The target is a bacterial protein of the polyketide cyclase / dehydrase and lipid transport family.

Target sequence: MGPSSFVMGFDFRHSIEIQRPAAEVFDYVANPENNPAWQSGMRLCRWTSEPLRVGATYEQQAAFMGKTIETRFRVTRYEPGVRIDIESTQSTFPIQVTRSVEALGEGRCRVTAHVRGQPTGVLALMSGVVRRSIRKDYARLATTLQGQ

Starting minibinder sequence: QTLPERAKRALEESSPLYFLMGLLMHVEPNLSEDTFNQLKAAYEQYQKDLAAAAKSDDPDKKEDEAVKKFVNSVLEILLKNNPDDVEEFLDN

Predicted starting complex, target first:
Amino acid sequence: MGPSSFVMGFDFRHSIEIQRPAAEVFDYVANPENNPAWQSGMRLCRWTSEPLRVGATYEQQAAFMGKTIETRFRVTRYEPGVRIDIESTQSTFPIQVTRSVEALGEGRCRVTAHVRGQPTGVLALMSGVVRRSIRKDYARLATTLQGQ
Amino acid sequence: QTLPERAKRALEESSPLYFLMGLLMHVEPNLSEDTFNQLKAAYEQYQKDLAAAAKSDDPDKKEDEAVKKFVNSVLEILLKNNPDDVEEFLDN
């Protein structure tokens, strides 16, 4: 079996609680231009169309060792205050992300990330490190939003 | 500084996620089936290490150690089998 037939896609859910109102948290996480503040290695995320609506597009640049990986995304679902779905339109491999926020009362909320990807060949090995990276990024999101 | 020392330093100074992604993207065109099988074996060992980490006294710490071990294994396999590609990746 050659490299191109090795399939180890990922479909990962992670939730955290944040001691901030759901509406504020949603507004922050639904805007990818904020991603560099809490996602490791992210240099730039920029809307390339009218933002915050189905069909909106944005680009992102991950940087490491003086190199850049560019990815482009489109919003496929948008429910203000509740949920945003995005999918890659130009990427190393297809990626689909849902970010959703659920109010827990008393100025608390739960943020859920649902991240799916379909790498093939040798890139399927990336499936092994994505989950941990997402967990670390969302821990940083909580720290960032709670002001600690 | 030897090529392996350069590579380990670069890994230590980078996100493991993007280092691994960039490295794999770079070497893939020249990757033999045998080398790919070695990488697959490293991944299988990593899955065992994750299962052990989940049962350990400090799962988060052991998982971090498992990820670093896995990425280092990938790097060592590629240094042995594709040293010119690794050097080119580090040079750019």
């Amino acid at each position: 079996m050659g490299p191109s037939s090795f399939v180890m896609g990922f479909d990962f859910r992670h939730s955290i609680e944040i001691q901030r109102p759901a509406a504020e948290v949603f507004d922050y996480v639904a805007n990818p231009e904020n991603n560099p503040a809490w996602q490791s290695g992210m240099r730039l995320c920029r809307w390339t169309s009218e933002p915050l609506r189905v069909g909106a597009t944005y680009e992102q640049q991950a940087a490491f060792m003086g190199k850049t990986i560019e990815t482009r995304f489109r919003v496929t679902r948008y429910e203000p205050g509740v949920r945003i779905d995005i999918e890659s339109t130009q990427s190393t491999f297809p990626i689909q992300v849902t970010r959703s926020v659920e109010a827990l009362g008393e100025g608390r909320c739960r943020v859920t990330a649902h991240v799916r990807g379909q790498p093939t060949g040798v890139l399927a090995l990336m499936s092994g490190v994505v989950r941990r990276s997402i967990r670390k990024d969302y821990a940083r999101l909580a720290t960032t939003l709670q002001g600690q | 500084q030897t090529l392996p020392e350069r590579a380990k330093r670069a890994l230590e100074e980078s996100s493991p996620l993007y280092f691994l992604m960039g490295l794999l993207m770079h070497v893939e065109p020249n990757l033999s089936e045998d080398t790919f099988n070695q990488l697959k074996a490293a991944y299988e060992q990593y899955q065992k290490d994750l299962a052990a980490a989940a049962k350990s006294d400090d799962p988060d710490k052991k998982e971090d150690e498992a990820v670093k071990k896995f990425v280092n294994s990938v790097l060592e396999i590629l240094l042995k089998n594709n040293p010119d590609d690794v050097e080119e990746f580090l040079d750019n």

Every structure and binding outcome described here is a computed prediction, not a measurement.

Problem: Does the binder's L39N mutant gain or lose predicted affinity relative to the starting design?

Solution: Neither, so the starting design stays. Leu39, in the binder's third helix, rests against target Leu125, and asparagine keeps that contact. A polar side chain of similar size serves about as well, which suggests that little depends on leucine's hydrophobicity here.

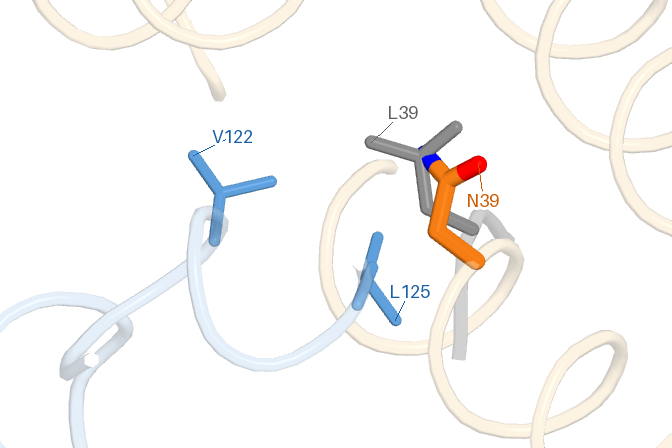
The L39N replacement beside target Val122 and Leu125, with the old side chain in gray, the new one in orange and target residues in blue. In every panel, a dashed line is a polar contact in that particular model; the text follows the consensus of the predictions, so the two can differ.

Problem: Is L17P predicted to be beneficial, detrimental or neutral?

Solution: Detrimental, and the replacement is dropped. Leu17, in the binder's second helix, nestles against Met126, Val129 and Val130 on a target helix. Proline only grazes target Met126, Val129 and Ser133. Its short ring probably cannot cover this hydrophobic patch as leucine does, and it may also strain the binder's backbone.

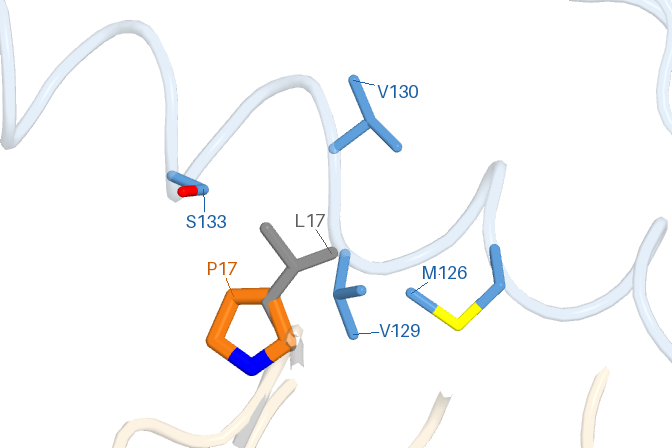
L17P with target Met126, Val129, Val130 and Ser133.

Problem: Comment on whether V71L favours or disfavours modelled binding to the target.

Solution: It favours modelled binding, and this mutant becomes the best design so far. Val71, in the binder's fourth helix, brushes target Val129, whereas leucine has no lasting contact with the target. Elsewhere, binder Leu24 gains contact with target Leu125, and binder Asp60 loses its salt bridge and backbone hydrogen bond to target Arg132. These changes do not clearly explain the gain. Leucine may improve the binder's own helix or internal packing.

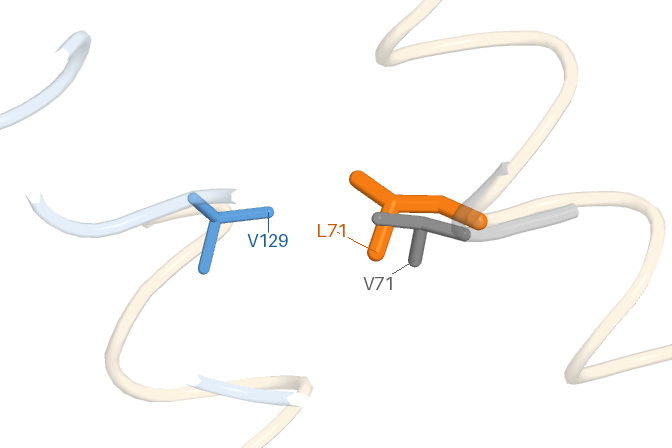
V71L with target Val129.

Problem: With V71L in place, does adding V67F raise or lower predicted affinity?

Solution: It raises predicted affinity, and the best design so far now carries both replacements. Val67, also in the binder's fourth helix, scarcely reaches target Arg132. Phenylalanine lies against both that arginine and target Val129, so its larger ring plausibly fills space between the helices.

Elsewhere, binder Glu28 gains a hydrogen bond to the backbone of target Val122, and binder Leu24 trades target Leu125 for Met126. Binder Leu17 and Phe36 lose contact with target Met126 and Gly121, respectively.

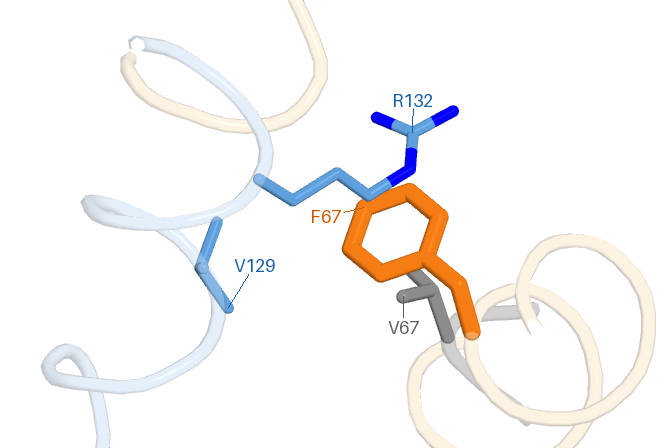
V67F with target Val129 and Arg132.

Problem: Choose one label for the predicted effect of F89Y: beneficial, detrimental or neutral.

Solution: Neutral, so Phe89 stays in the binder's fifth helix. It touches target Phe64, Met65 and Lys67, and its backbone hydrogen-bonds to that lysine. Tyrosine keeps all of this except the Phe64 contact. Binder Asp60 also gains a salt bridge to target Arg135, while binder Ala10 parts from target Met65. The added hydroxyl appears to bring no net advantage.

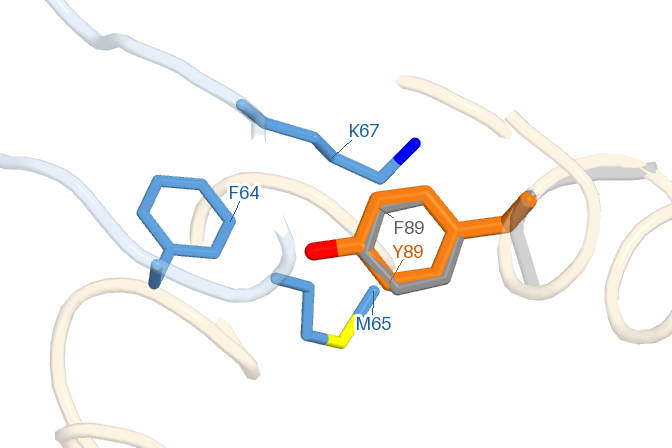
F89Y with target Phe64, Met65 and Lys67.

Problem: Is F19I expected to favour or disfavour binding?

Solution: It is expected to do neither, and it is not kept. Phe19, in the binder's second helix, leans on target Met65. Isoleucine holds that contact and also reaches target Phe64, while binder Leu24 loses touch with target Leu123. A branched hydrophobic side chain seems to suit this spot as well as an aromatic one.

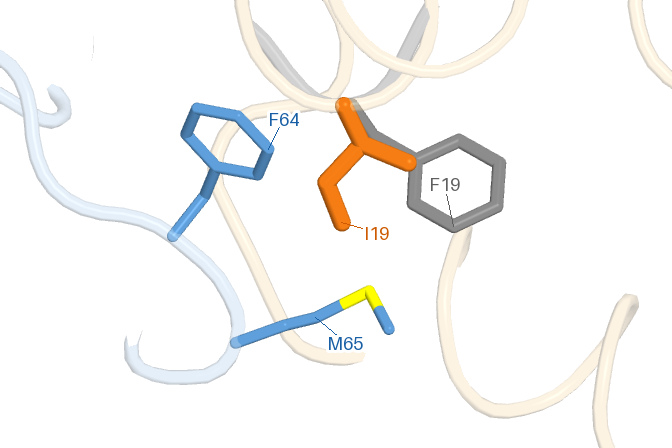
F19I with target Phe64 and Met65.

Problem: Does the L90M mutant gain or lose computed affinity against the best design so far?

Solution: There is neither gain nor loss, and leucine stays. Leu90, in the binder's fifth helix, makes only glancing contact with target Met65. The longer, more flexible methionine settles against it more fully, but that closer fit apparently adds too little to matter.

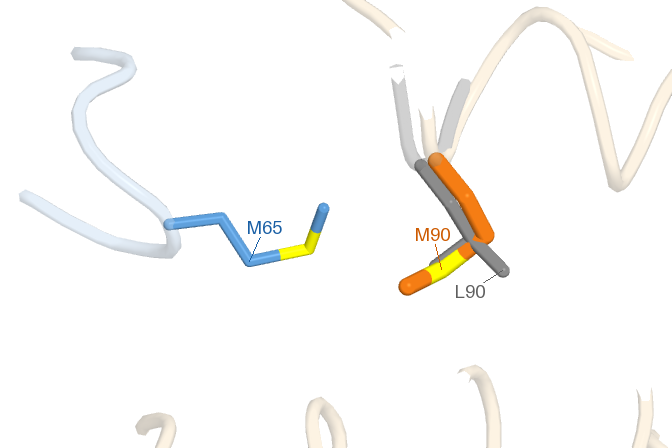
L90M with target Met65.

Problem: Which label fits the prediction for Y18P: beneficial, detrimental or neutral?

Solution: Neutral, and it is not carried forward. Tyr18, in the binder's second helix, covers target Gly41, Ala62 and Phe64, whereas proline meets target Ala62, Ala63 and Phe64. Binder Ser15 gains hydrogen bonds to target Ser40 and the backbone of Gly41, and binder Tyr43 gains contact with target Gly128. Meanwhile, binder Leu17 loses target Val130 and Ser133, and binder Phe89 loses its packing against target Lys67.

These gains and losses may cancel. Proline is often tolerated near the start of a helix, though the contrast with L17P shows how much the exact position can matter.

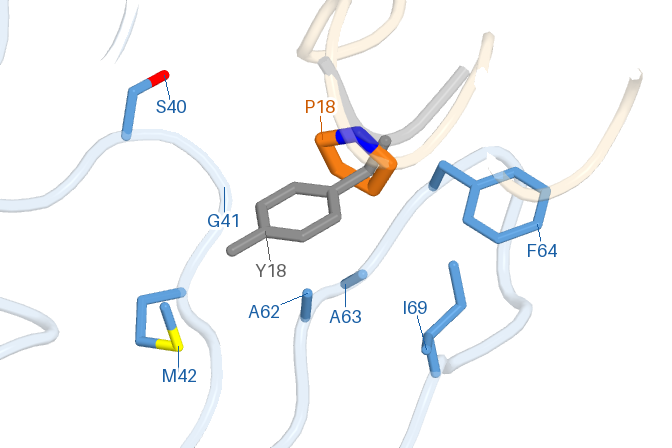
Y18P with nearby target residues, including Ser40, Gly41, Ala62, Ala63 and Phe64.

Problem: Comment on whether L17M favours or disfavours predicted binding.

Solution: It does neither, so the binder keeps Leu17. In the best design so far, this leucine sits against target Val129, Val130 and Ser133, and methionine reaches the same residues. Taken with L17P, this suggests that the position needs a hydrophobic side chain long enough to cover the patch, with some freedom in shape.

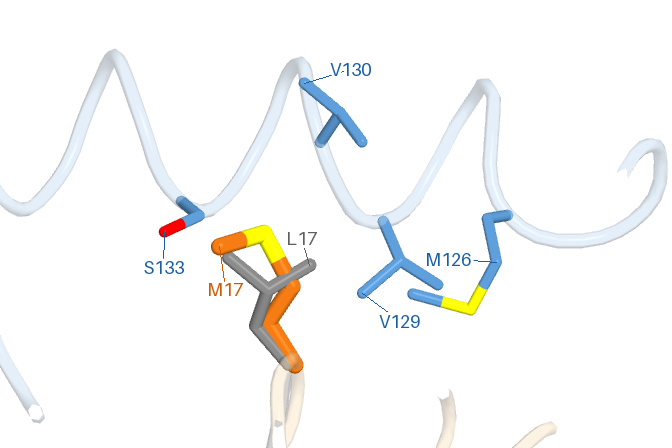
L17M with target Met126, Val129, Val130 and Ser133.

Problem: Could you say whether the E28Q mutant is predicted to lose or gain affinity?

Solution: Neither, and glutamate is retained. Glu28, in the binder's second helix, lies against target Val122 and hydrogen-bonds to its backbone. Glutamine does both as well. A backbone hydrogen bond needs no formal charge, which probably explains why the amide can stand in for the acid.

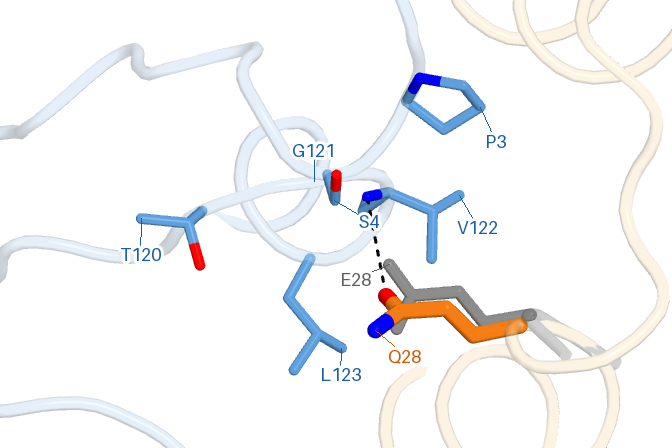
E28Q with nearby target residues, including Gly121, Val122 and Leu123.

Problem: Classify the computed effect of E63Q as beneficial, detrimental or neutral.

Solution: Neutral, leaving the best design so far unchanged. Glu63, in the binder's fourth helix, forms a salt bridge with target Arg135, which the uncharged glutamine only skims. The bridge seems to contribute little by itself, perhaps because water competes for both charges.

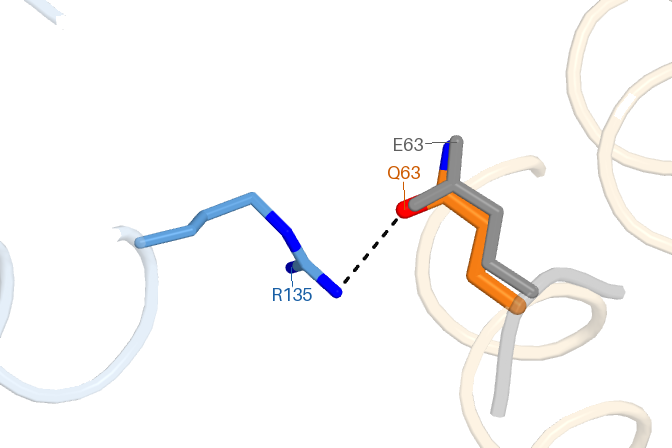
E63Q with target Arg135.

Problem: Does Y18H favour or disfavour binding in the prediction?

Solution: It does neither, and tyrosine remains. Histidine preserves binder Tyr18's contacts with target Gly41, Ala62 and Phe64, and adds target Ile69. Since tyrosine, histidine and proline all fare alike, touching target Ala62 and Phe64 may matter more than the kind of ring that does it.

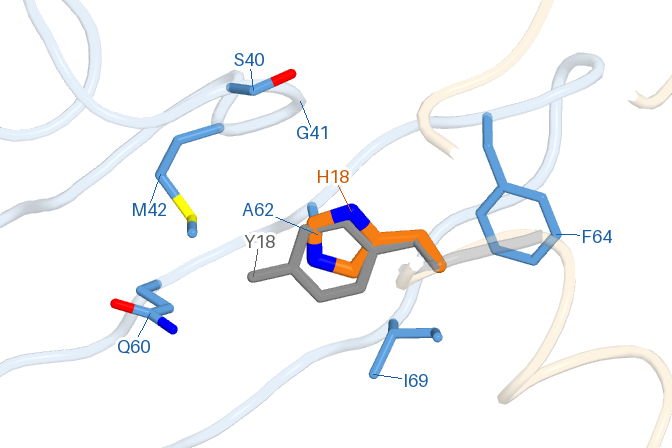
Y18H with nearby target residues, including Gly41, Ala62, Phe64 and Ile69.

Problem: Does modelled affinity rise or fall in the E33D mutant?

Solution: It stays about level, and the replacement is set aside. Glu33, in the binder's third helix, lightly touches target Met1. The shorter aspartate keeps the negative charge and brushes target Met1, Gly2 and Pro3. Such faint contacts with the end of a chain probably count for little.

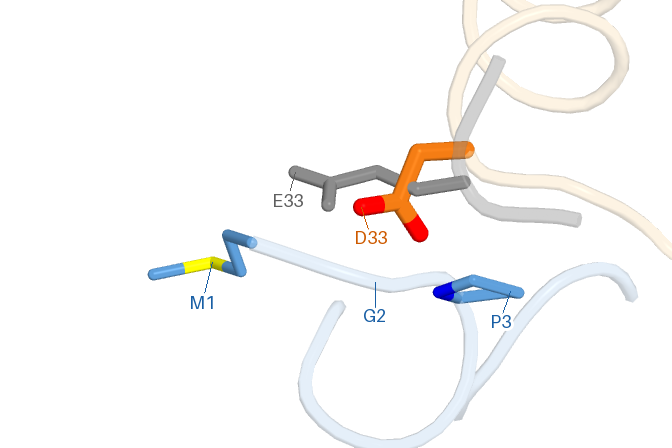
E33D with target Met1, Gly2 and Pro3.

Problem: Choose a label for L24V's expected effect: beneficial, detrimental or neutral.

Solution: Neutral, so leucine is kept. Leu24, in the binder's second helix, fits against target Val122, Leu123 and Met126. The shorter valine gives up Met126, but binder Met21 gains contact with target Leu123, and binder Phe36 with target Leu125. Hydrophobic neighbours may be making up for the lost reach.

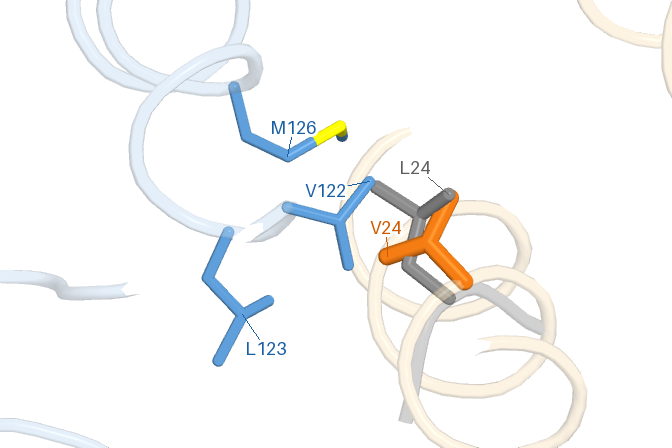
L24V with target Val122, Leu123 and Met126.

Problem: Comment on whether A10L favours or disfavours computed binding.

Solution: It does neither, and it is not adopted. Ala10, in the binder's first helix, already touches target Met65, and leucine finds no further partner. As with L90M, offering this target methionine more hydrophobic contact seems to achieve little.

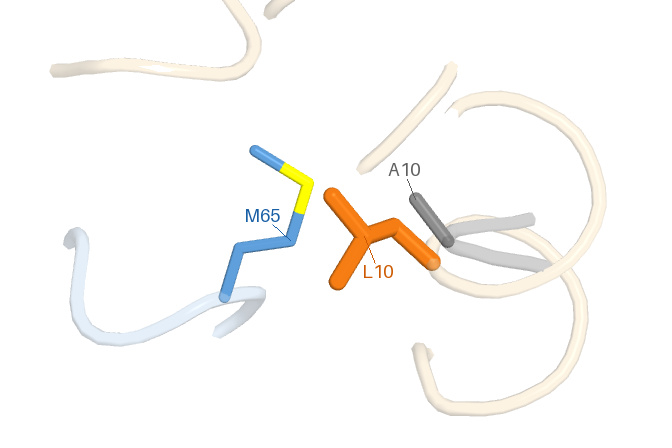
A10L with target Met65.

Problem: Does the Y46E mutant lose or gain predicted affinity relative to the best design so far?

Solution: It gains predicted affinity, and the replacement is kept. Tyr46, in the binder's third helix, rests on target Gly128, whereas glutamate only grazes target Leu125, Gly128 and Val129. Binder Tyr43 switches its hydrogen bond from the backbone of target Gly128 to target Ser127. Binder Leu20 gains contact with target Val129, and the backbone of binder Asp60 gains a hydrogen bond to target Arg135.

Removing the bulky ring may let the target helix settle more comfortably against the binder. The negative charge could also suit that helix's arginines, although binder Glu46 forms no salt bridge with them.

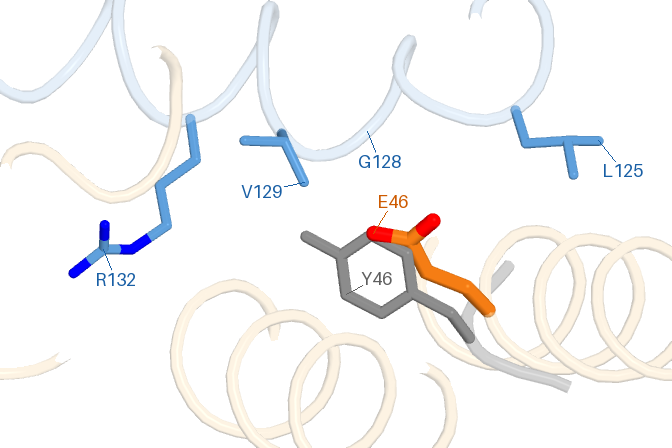
Y46E with target Leu125, Gly128, Val129 and Arg132.

The best design overall combines V71L, V67F and Y46E. It ranks far above the starting design in predicted binding, and its interface is modelled with confidence.

Final sequence: QTLPERAKRALEESSPLYFLMGLLMHVEPNLSEDTFNQLKAAYEQEQKDLAAAAKSDDPDKKEDEAFKKFLNSVLEILLKNNPDDVEEFLDN

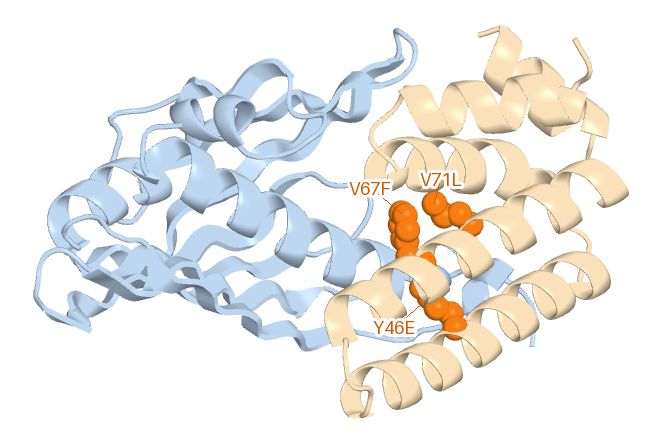
The whole final complex, with the target in pale blue, the binder in pale orange and the side chains changed by V71L, V67F and Y46E as orange spheres.

Against this target, the predictions favour broad hydrophobic coverage of the helical stretch from Val122 to Val130. Binder Leu17, Leu20, Met21, Leu24 and Met25 supply much of it, joined by Leu31, Phe36, Tyr43, Phe67 and Phe70. In the binder, position 17 does well with leucine or methionine, and position 67 does better with phenylalanine than valine. Leucine is preferred to valine at 71, and glutamate to tyrosine at 46, both probably through indirect effects.

A second patch, around target Phe64, Met65 and Lys67, is held by binder Tyr18, Phe19, Phe89, Leu90 and Asn92. It accepts several ring-shaped or hydrophobic alternatives without predicted gain. Among the polar contacts, binder position 28 can use glutamate or glutamine to hydrogen-bond to the backbone of target Val122. Binder Asp60, Glu63 and Asp64 pair with the basic cluster of target Arg131, Arg132, Arg135 and Lys136, though the charge at binder position 63 is dispensable where tested.

The predictions argue against proline at binder position 17, and against expecting a benefit from extra contact with target Met65 or the target's N-terminus. They favour a binder that meets the hydrophobic part of the target helix with side chains long enough to cover it, and faces its basic end with acidic residues.